Biochemist: The target is a DUF1311 domain-containing protein, with the sequence MRAYILTIALALSTSSSFAVSTCDSMPTKNQRMDCWSNLIGDYQREAEEYAFAVQESKKVPANVKHAVEEKHQAISNDANARCRKDELGYPENTCYIQQIQMFKDFTYKQTSKFGVPDKRLN

The starting antibody Fv is VH: EVQLVQSGAEVKKPGESLKISCKGSGYNFTYYKIGWVRQMPGEGLEWLGIILPGSGLKKYSPSFQGQVTISVDKSINTAYLHWSSLKASDTAMYFCARQPFLGGVKPPPDEDPAPWGQGTLVTVSS VL: EIQMTQSPSTLSASVGDRVTITCRASQSVYNNVAWYQQKPGKAPKLLIYKASNLQSGVPSRFSASGSGTEFTLTISGLQPDDFATYYCQQFGLTPSAFGQGTKVEIK

In silico complex, binder last:
Amino acid sequence: MRAYILTIALALSTSSSFAVSTCDSMPTKNQRMDCWSNLIGDYQREAEEYAFAVQESKKVPANVKHAVEEKHQAISNDANARCRKDELGYPENTCYIQQIQMFKDFTYKQTSKFGVPDKRLN
Amino acid sequence: EVQLVQSGAEVKKPGESLKISCKGSGYNFTYYKIGWVRQMPGEGLEWLGIILPGSGLKKYSPSFQGQVTISVDKSINTAYLHWSSLKASDTAMYFCARQPFLGGVKPPPDEDPAPWGQGTLVTVSS
Amino acid sequence: EIQMTQSPSTLSASVGDRVTITCRASQSVYNNVAWYQQKPGKAPKLLIYKASNLQSGVPSRFSASGSGTEFTLTISGLQPDDFATYYCQQFGLTPSAFGQGTKVEIK
């Protein structure tokens, strides 16, 4: 049977995780800092766009809009509560990005049935 | 270091168009929302709307929907507030501000600077 | 849209007094509230962010607390420089909203 194809599909699904790994691989401290800043900014923008798409939907019920907004507002507090801290006391970058991803997953689960486009990857 | 610098005061007549600007510097402009705030003479602060510069996504206060346009030119790190036809009731001080809680790098133990522009006085009279 | 109801609208106090300003949100905004001081002709100055965190350079006589729907700003030991108008703002939901303001007058 065609068991040989399974490993290829996993490599294509890791674009966001690949970008996170690439930041730590940059050769200079400034390049690593810039990479992390841009990546965190991209994830934050994606979360904002998803939350905004939910708010602007005419099909999403008000209680669902409220739940998504509450989850969106909670990202920073959740990161502070859940994440290992770096030497300066901030949530580590990868864990913070994971909190944003969890928000996007929550938003998908709550809103896809109302026709909100899936923005988990973009 | 982190700054918002607004365009200068304007004296206009009713019916004229106007576009005022807010230039951000010292940070990644696309990561933070820019909000616009109005203060009419002797009055409190009123939130007009917000824009996320990376995508151009914006939301207006219901009171201002259709009365003013918020826009951005991210190639020059600048946000705009635009009237196609000014009214005397548009006379006010206008501020831009970077929203302090969201849209940035994860919060450090020290502060988010959360800058405000210096304000742009718009006077509309015949 | 969230209503931010700020009270009192005007407050008269003497130097040295403890004053408290309250802000109530019509629905939960978690800790996404800021407090500002504004003097005539100037941009608002951030005093408190995330409901309770004192901004750098703000005197320690300023403090704030609250979460959810109820928020307070306290000035312990009012000084002549504190004569100004104070605003709360919620950033938790879009559209954002300010309270109506509290004018603090030194008596």
């Amino acid at each position: 049977m065609r068991a040989y194809i399974l490993t290829i599909a996993l490599a294509l699904s890791t674009s966001s995780s690949f970008a996170v790994s690439t930041c730590d691989s940059m050769p200079t401290k400034n390049q690593r800092m810039d990479c992390w800043s841009n990546l965190i900014g991209d994830y934050q923008r994606e979360a904002e766009e998803y939350a905004f798409a939910v708010q602007e939907s005419k099909k999403v019920p008000a209680n669902v809009k409220h739940a998504v907004e509450e989850k969106h507002q909670a990202i920073s507090n959740d990161a502070n509560a859940r994440c290992r801290k770096d030497e300066l006391g901030y949530p580590e970058n990868t864990c913070y990005i994971q909190q944003i991803q969890m928000f996007k997953d929550f938003t998908y689960k709550q809103t896809s049935k109302f026709g909100v486009p899936d923005k988990r990857l973009n | 270091e982190v700054q918002l610098v607004q365009s200068g005061a304007e004296v206009k007549k009713p019916g004229e168009s106007l576009k005022i600007s807010c230039k951000g510097s010292g940070y990644n402009f696309t990561y933070y929302k820019i909000g616009w705030v109005r203060q009419m003479p002797g009055e409190g602060l009123e939130w007009l709307g917000i824009i996320l510069p990376g995508s151009g996504l914006k939301k207006y206060s219901p009171s201002f929907q259709g009365q003013v346009t918020i826009s951005v030119d991210k190639s020059i790190n600048t946000a705009y507030l635009h009237w196609s036809s000014l009214k005397a009731s548009d006379t006010a001080m206008y501020f831009c501000a970077r929203q302090p809680f969201l849209g940035g790098v994860k919060p450090p133990p020290d502060e988010d600077p959360a800058p405000w522009g210096q304000g742009t006085l718009v006077t509309v009279s015949s | 849209e969230i209503q931010m109801t700020q009270s009192p609208s005007t407050l008269s106090a003497s130097v040295g007094d403890r004053v408290t300003i309250t802000c109530r949100a019509s629905q939960s905004v978690y800790n996404n509230v800021a407090w500002y001081q504004q003097k005539p002709g100037k941009a608002p100055k951030l005093l408190i962010y995330k409901a309770s965190n004192l901004q750098s350079g703000v005197p320690s006589r300023f403090s704030a607390s609250g979460s959810g729907t109820e928020f307070t700003l306290t000035i312990s030991g009012l000084q002549p420089d504190d004569f100004a108008t104070y605003y709360c703002q919620q950033f938790g939901l879009t559209p954002s909203a300010f309270g109506q303001g509290t004018k603090v007058e030194i008596k």

Structural biologist: All structures and binding effects here are computed, not measured.

Biochemist: Numbering each chain sequentially, with H: for heavy, L: for light and no prefix for the target, what does H:leucine 57 to isoleucine do?

Structural biologist: H:Leu57, in CDR-H2, rests against Glu49 and Phe52. The mutant is predicted to bind more weakly and is not kept. Its placement is uncertain, but branching near the backbone may suit this helical surface poorly.

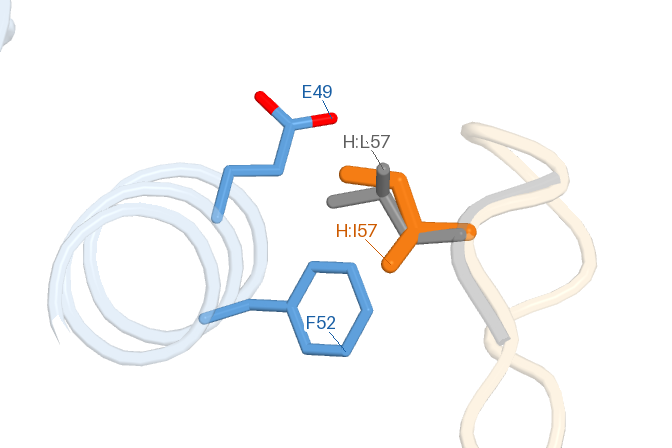
H:leucine 57 to isoleucine, overlaid on the earlier pose near Glu49 and Phe52, with the old side chain gray, the new orange and target residues blue. Throughout, dashed lines are the polar contacts of just the one model drawn; a bond that most other predictions lack is treated as absent in the text.

Biochemist: What about H:leucine 57 to valine, H:lysine 106 to arginine, H:proline 108 to phenylalanine and L:glycine 92 to aspartate?

Structural biologist: H:Leu57 covers Glu49 and Phe52, while H:Lys106 hydrogen-bonds to Asn93 and the Pro91 backbone and lies against Tyr96. H:Pro108 grazes Tyr90, and L:Gly92 grazes Glu69 and Gln73. The combination ranks worse. No reliable pose emerges to explain why.

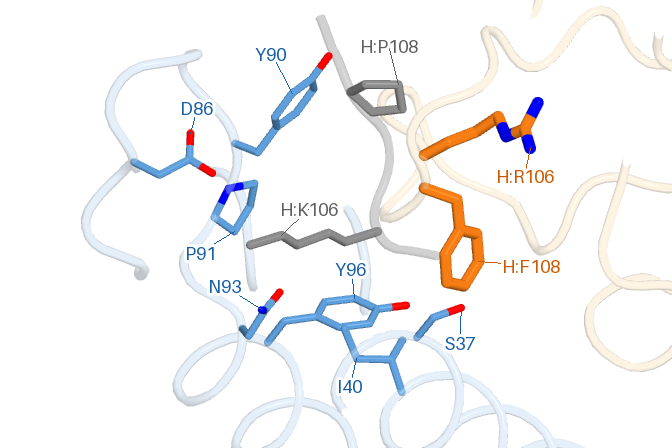
H:lysine 106 to arginine and H:proline 108 to phenylalanine, overlaid on the earlier pose near Tyr90, Pro91, Asn93 and Tyr96.

Biochemist: And H:leucine 52 to isoleucine, H:leucine 102 to aspartate, H:proline 109 to serine and L:glycine 92 to lysine?

Structural biologist: The old heavy-chain residues meet Glu48, His72 and Tyr90 respectively, and L:Gly92 skims Glu69 and Gln73. This variant is far inferior by the score. Its pose is uncertain, though aspartate near the acidic Glu48 could be unfavorable.

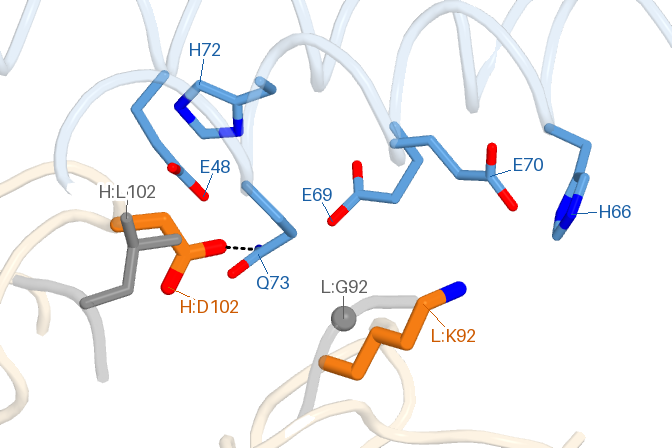
H:leucine 102 to aspartate and L:glycine 92 to lysine, with Glu48, Glu69, His72 and Gln73.

Biochemist: What does H:alanine 114 to glycine do?

Structural biologist: H:Ala114, in CDR-H3, has no stable target contact. The mutant ranks better and becomes the best design so far. Glycine makes no lasting contact either, and H:Ser55 stops packing against Glu49, so contacts don't explain the gain. Added loop flexibility might.

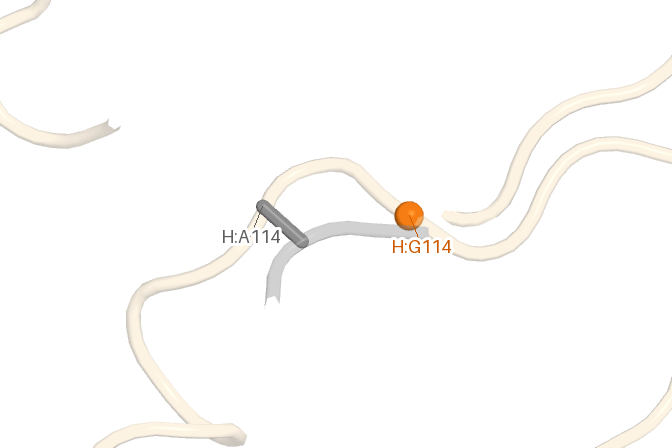
H:alanine 114 to glycine, with no target residue close enough to draw.

Biochemist: Next come H:tyrosine 31 to histidine, H:valine 105 to isoleucine, H:aspartate 112 to asparagine and L:valine 33 to leucine.

Structural biologist: H:Tyr31 lies over Asn38, Gly41 and Asp42, hydrogen-bonding to Asp42 and the Asn38 backbone. H:Val105 brushes Gln44, Ser76 and Tyr96, and the others make no persistent contact. The result is expected to be a much stronger binder, and all four mutations carry forward. H:His31 bonds to both the side chain and backbone of Asp42, while the larger H:Ile105 nestles against Ser76, Pro91 and Tyr96. Shedding a negative charge may also suit this acidic surface, but no mutation can be credited alone.

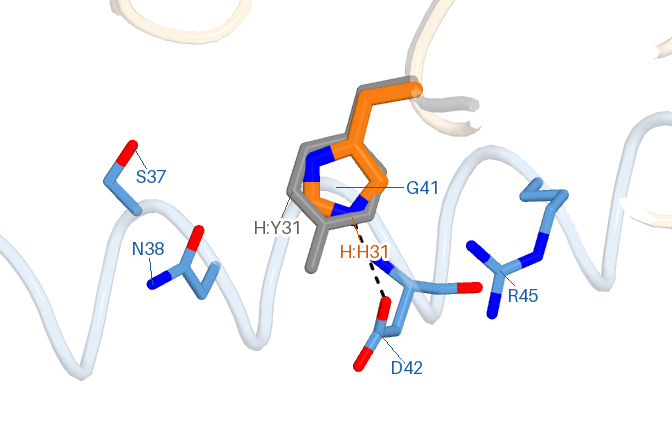
H:tyrosine 31 to histidine, with Asn38, Gly41, Asp42 and Arg45.

Biochemist: What about H:leucine 57 to isoleucine with H:proline 109 to alanine, L:serine 28 to threonine and L:glycine 92 to leucine?

Structural biologist: H:Leu57 still covers Glu49 and Phe52, H:Pro109 now meets Gly41, L:Ser28 has no regular partner, and L:Gly92 skims Gln73. Predicted binding is much weaker. H:Ile57 keeps its partners, H:Ala109 only brushes Gln44, and L:Leu92 packs against Gln73 while L:Tyr30 stops doing so. Lost hydrogen bonds from H:Thr30 to Arg45 and H:His31 to the Asp42 backbone may contribute.

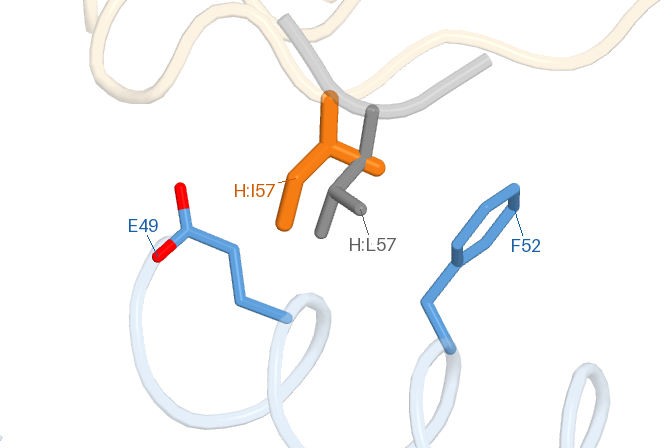
H:leucine 57 to isoleucine, beside Glu49 and Phe52.

Biochemist: How does H:glycine 103 to isoleucine fare?

Structural biologist: The glycine's backbone hydrogen-bonds to Tyr96. The mutant ranks about the same and is not adopted. Isoleucine reaches Gln44, Ile75 and Ile100, but the Tyr96 bond and the packing of H:Ile105 disappear, so gains and losses probably cancel.

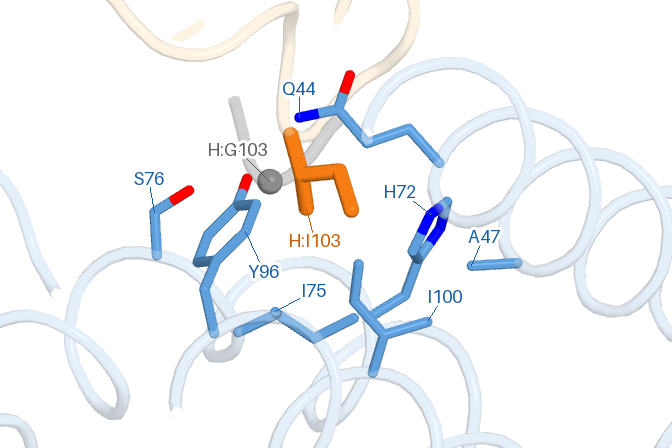
H:glycine 103 to isoleucine, with Gln44, Ile75, Tyr96 and Ile100.

Biochemist: And next door, H:glycine 104 to aspartate?

Structural biologist: H:Gly104 lightly touches Gln44, Ser76 and Tyr96. The mutant is inferior by the score. Its contacts are unchanged, so I can only suggest that an unpaired charge or a less flexible backbone is costly.

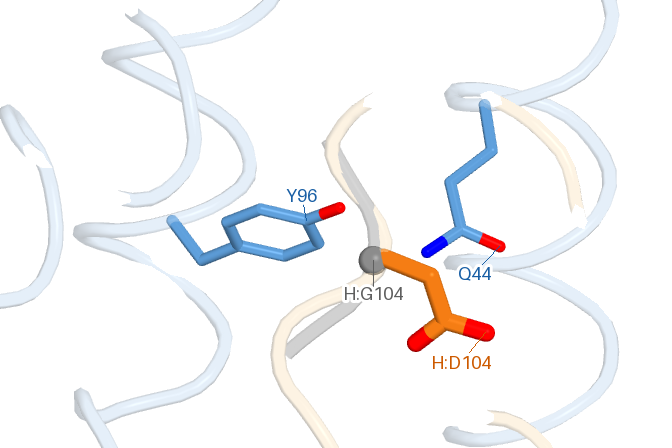
H:glycine 104 to aspartate, near Gln44 and Tyr96.

Biochemist: What follows from H:lysine 33 to asparagine, H:leucine 52 to isoleucine, H:serine 55 to tyrosine and H:leucine 102 to threonine?

Structural biologist: H:Lys33 forms a salt bridge with Glu48, H:Leu52 lies against Glu49 and Phe52, and H:Ser55 hydrogen-bonds to Glu49. H:Leu102 meets His72 and bonds through its backbone to Glu48. This design ranks far worse. The antibody docks differently, with H:Tyr55 against Met33 and Tyr90 and the other new residues making little contact. Replacing so many partners of Glu48 and Glu49 probably undoes the original grip.

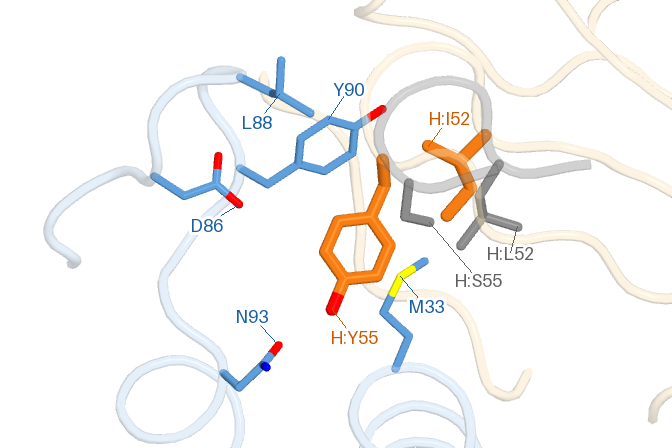
H:serine 55 to tyrosine and H:leucine 52 to isoleucine, with the old binder overlaid on the new pose near Met33 and Tyr90.

Biochemist: What about H:leucine 102 to tyrosine alone?

Structural biologist: The leucine contacts Glu48 and His72, as before. A weaker binder is expected. Tyrosine just grazes Glu48, and H:Ile105 loses its packing, despite new backbone bonds from H:Gly104 to Gln44 and Tyr96. Leucine's shape seems to seat the loop better.

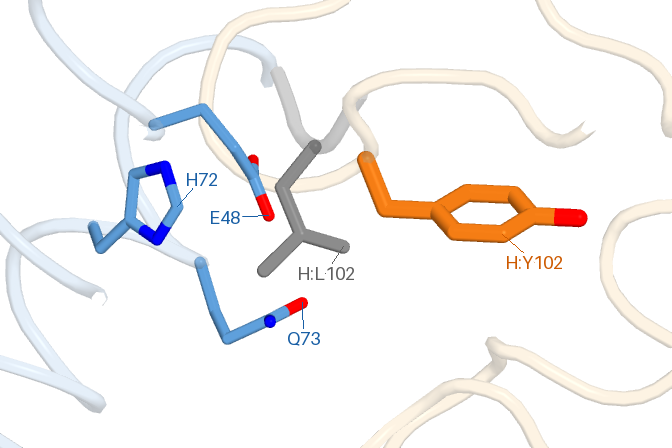
H:leucine 102 to tyrosine, with Glu48, His72 and Gln73.

Biochemist: The next trial combines H:glycine 54 to alanine, L:tyrosine 30 to glutamate, L:glycine 92 to asparagine and L:leucine 93 to phenylalanine.

Structural biologist: H:Gly54 skims Arg45 and Glu49, L:Tyr30 leans on Gln73, L:Gly92 brushes it, and L:Leu93 meets Glu69. The variant is predicted to bind much more weakly. H:Ala54 reaches Arg45 and the L:Asn92 backbone bonds to Gln73, but L:Glu30 and L:Phe93 largely disengage, and L:Asn32 loses its Gln73 bond. Glutamate may also be repelled by Glu70.

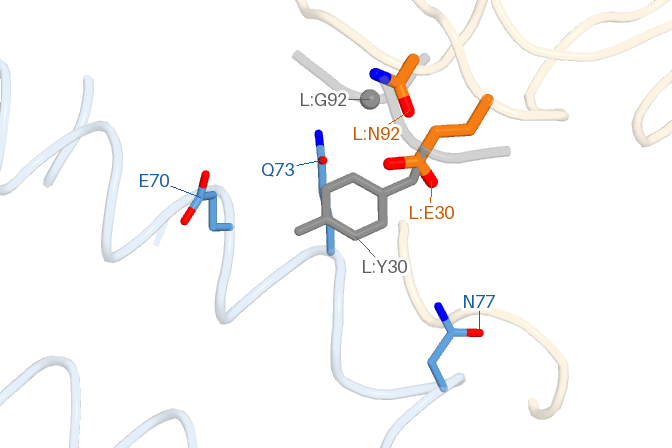
L:tyrosine 30 to glutamate and L:glycine 92 to asparagine, with Glu70, Gln73 and Asn77.

Biochemist: What does H:asparagine 28 to glycine do?

Structural biologist: H:Asn28 makes only slight contact with Asn38 at this stage. The mutant is far inferior by the score. Glycine loses that touch, and the bond from H:His31 to the Asp42 backbone goes too. Asparagine may help hold CDR-H1 in shape.

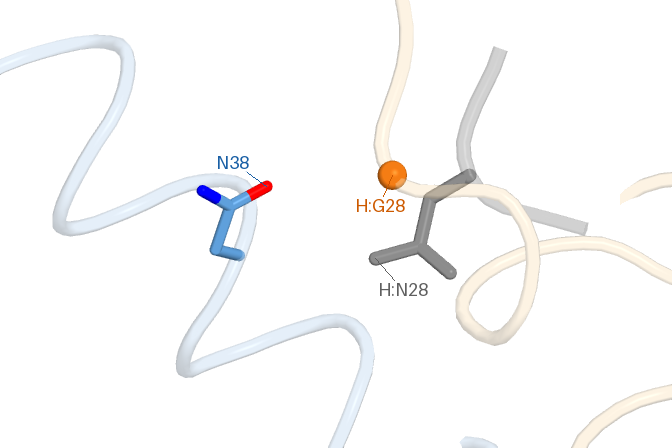
H:asparagine 28 to glycine, near Asn38.

Biochemist: And H:leucine 57 to methionine, H:lysine 59 to tyrosine, H:phenylalanine 101 to tryptophan and H:leucine 102 to valine?

Structural biologist: H:Leu57 covers Glu49 and Phe52, and H:Lys59 touches Phe52 and pairs with Glu56. H:Phe101 spans Gln44, Arg45 and Glu48, and H:Leu102 meets Glu48 and His72. Together the mutations rank worse. The replacements keep those neighbors, and H:Val102 adds Gln73, but tyrosine cannot form the Glu56 salt bridge, a plausible though unisolated cause.

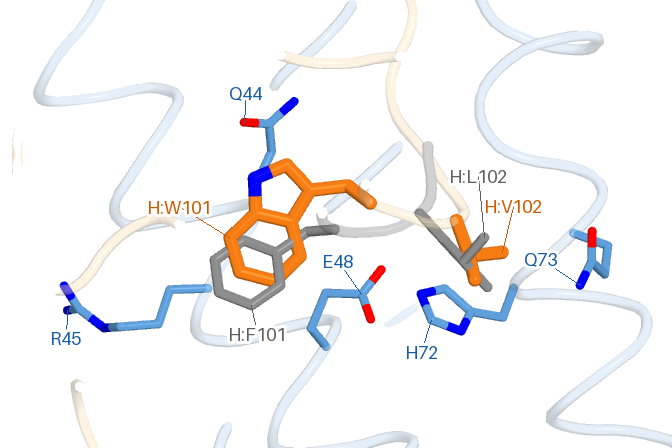
H:phenylalanine 101 to tryptophan and H:leucine 102 to valine, with Gln44, Arg45, Glu48, His72 and Gln73.

Biochemist: What about H:proline 107 to valine?

Structural biologist: The proline grazes Tyr90. Predicted binding is essentially unchanged, and the mutation is not kept. Valine has no stable contact, and its neighbors seem to trade partners evenly: H:Pro108 gains Tyr90, for instance, while H:Ile105 loses Ser76.

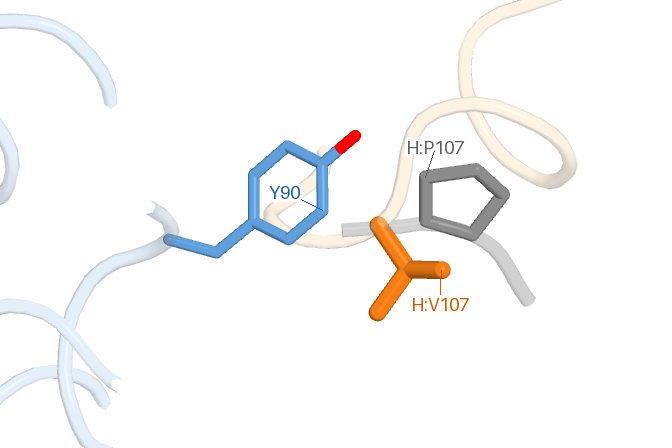
H:proline 107 to valine, near Tyr90.

Biochemist: And L:proline 95 to threonine?

Structural biologist: L:Pro95, in CDR-L3, has no lasting target contact. The mutant is predicted to bind more tightly and is kept. Threonine also stays clear, but L:Leu93 gains Glu48, H:Lys106 gains Tyr96, and the H:Gly103 backbone bonds to Glu48 instead of Tyr96. Removing proline may let the loops resettle, although H:Leu102 loses His72 and H:Lys59 loses Phe52.

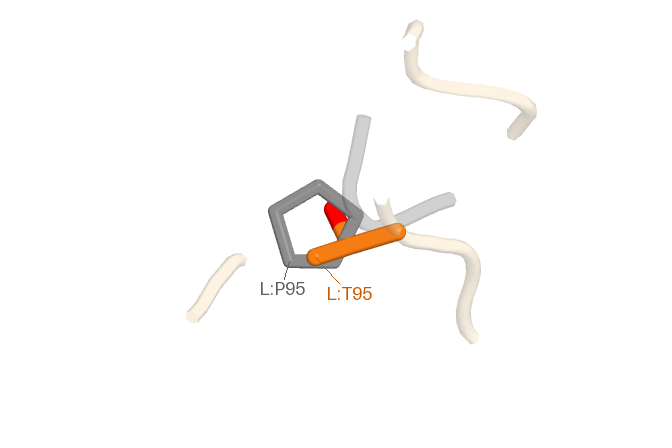
L:proline 95 to threonine, with no target residue close enough to draw.

Biochemist: Which design is best overall?

Structural biologist: The one combining H:His31, H:Ile105, H:Asn112, H:Gly114, L:Leu33 and L:Thr95, which ranks far better than the start and has a confidently modelled interface. Its sequence is VH: EVQLVQSGAEVKKPGESLKISCKGSGYNFTHYKIGWVRQMPGEGLEWLGIILPGSGLKKYSPSFQGQVTISVDKSINTAYLHWSSLKASDTAMYFCARQPFLGGIKPPPDENPGPWGQGTLVTVSS VL: EIQMTQSPSTLSASVGDRVTITCRASQSVYNNLAWYQQKPGKAPKLLIYKASNLQSGVPSRFSASGSGTEFTLTISGLQPDDFATYYCQQFGLTTSAFGQGTKVEIK

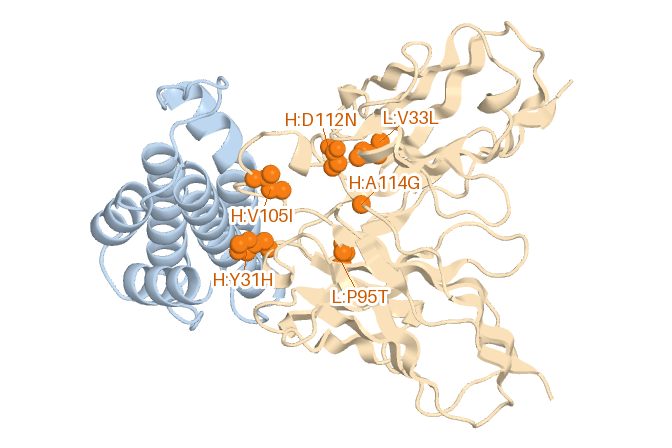
The final complex, with the target pale blue, the binder pale orange and the changed side chains as orange spheres.

Biochemist: So what does this target want from a binder?

Structural biologist: The predictions favor positive and polar partners along its acidic helix: H:Lys33 for Glu48, H:Lys59 for Glu56, H:Ser55 for Glu49 and H:His31 for Asp42, with H:Asn28 retained nearby. Hydrophobic side chains complete that face, with H:Leu52, H:Leu57 and L:Leu93 around Phe52 and H:Phe101 across Gln44, Arg45 and Glu48.

In CDR-H3, they favor leucine at H:102 and glycine at H:104, in a stretch whose backbone bonds to Glu48, His72, Ser76 and Tyr96, with H:Lys106 reaching Pro91 and Asn93. L:Tyr30 and L:Asn32 hold Gln73. Less rigid residues at H:114 and L:95 appear to help indirectly, while H:103 and H:107 tolerate the substitutions tried.

The predictions argue against isoleucine at H:57, tyrosine at H:102, aspartate at H:104 and glycine at H:28. Less certainly, since the mutations came in groups, they disfavor losing either salt bridge, enlarging L:Gly92 or adding negative charge near the target's glutamates.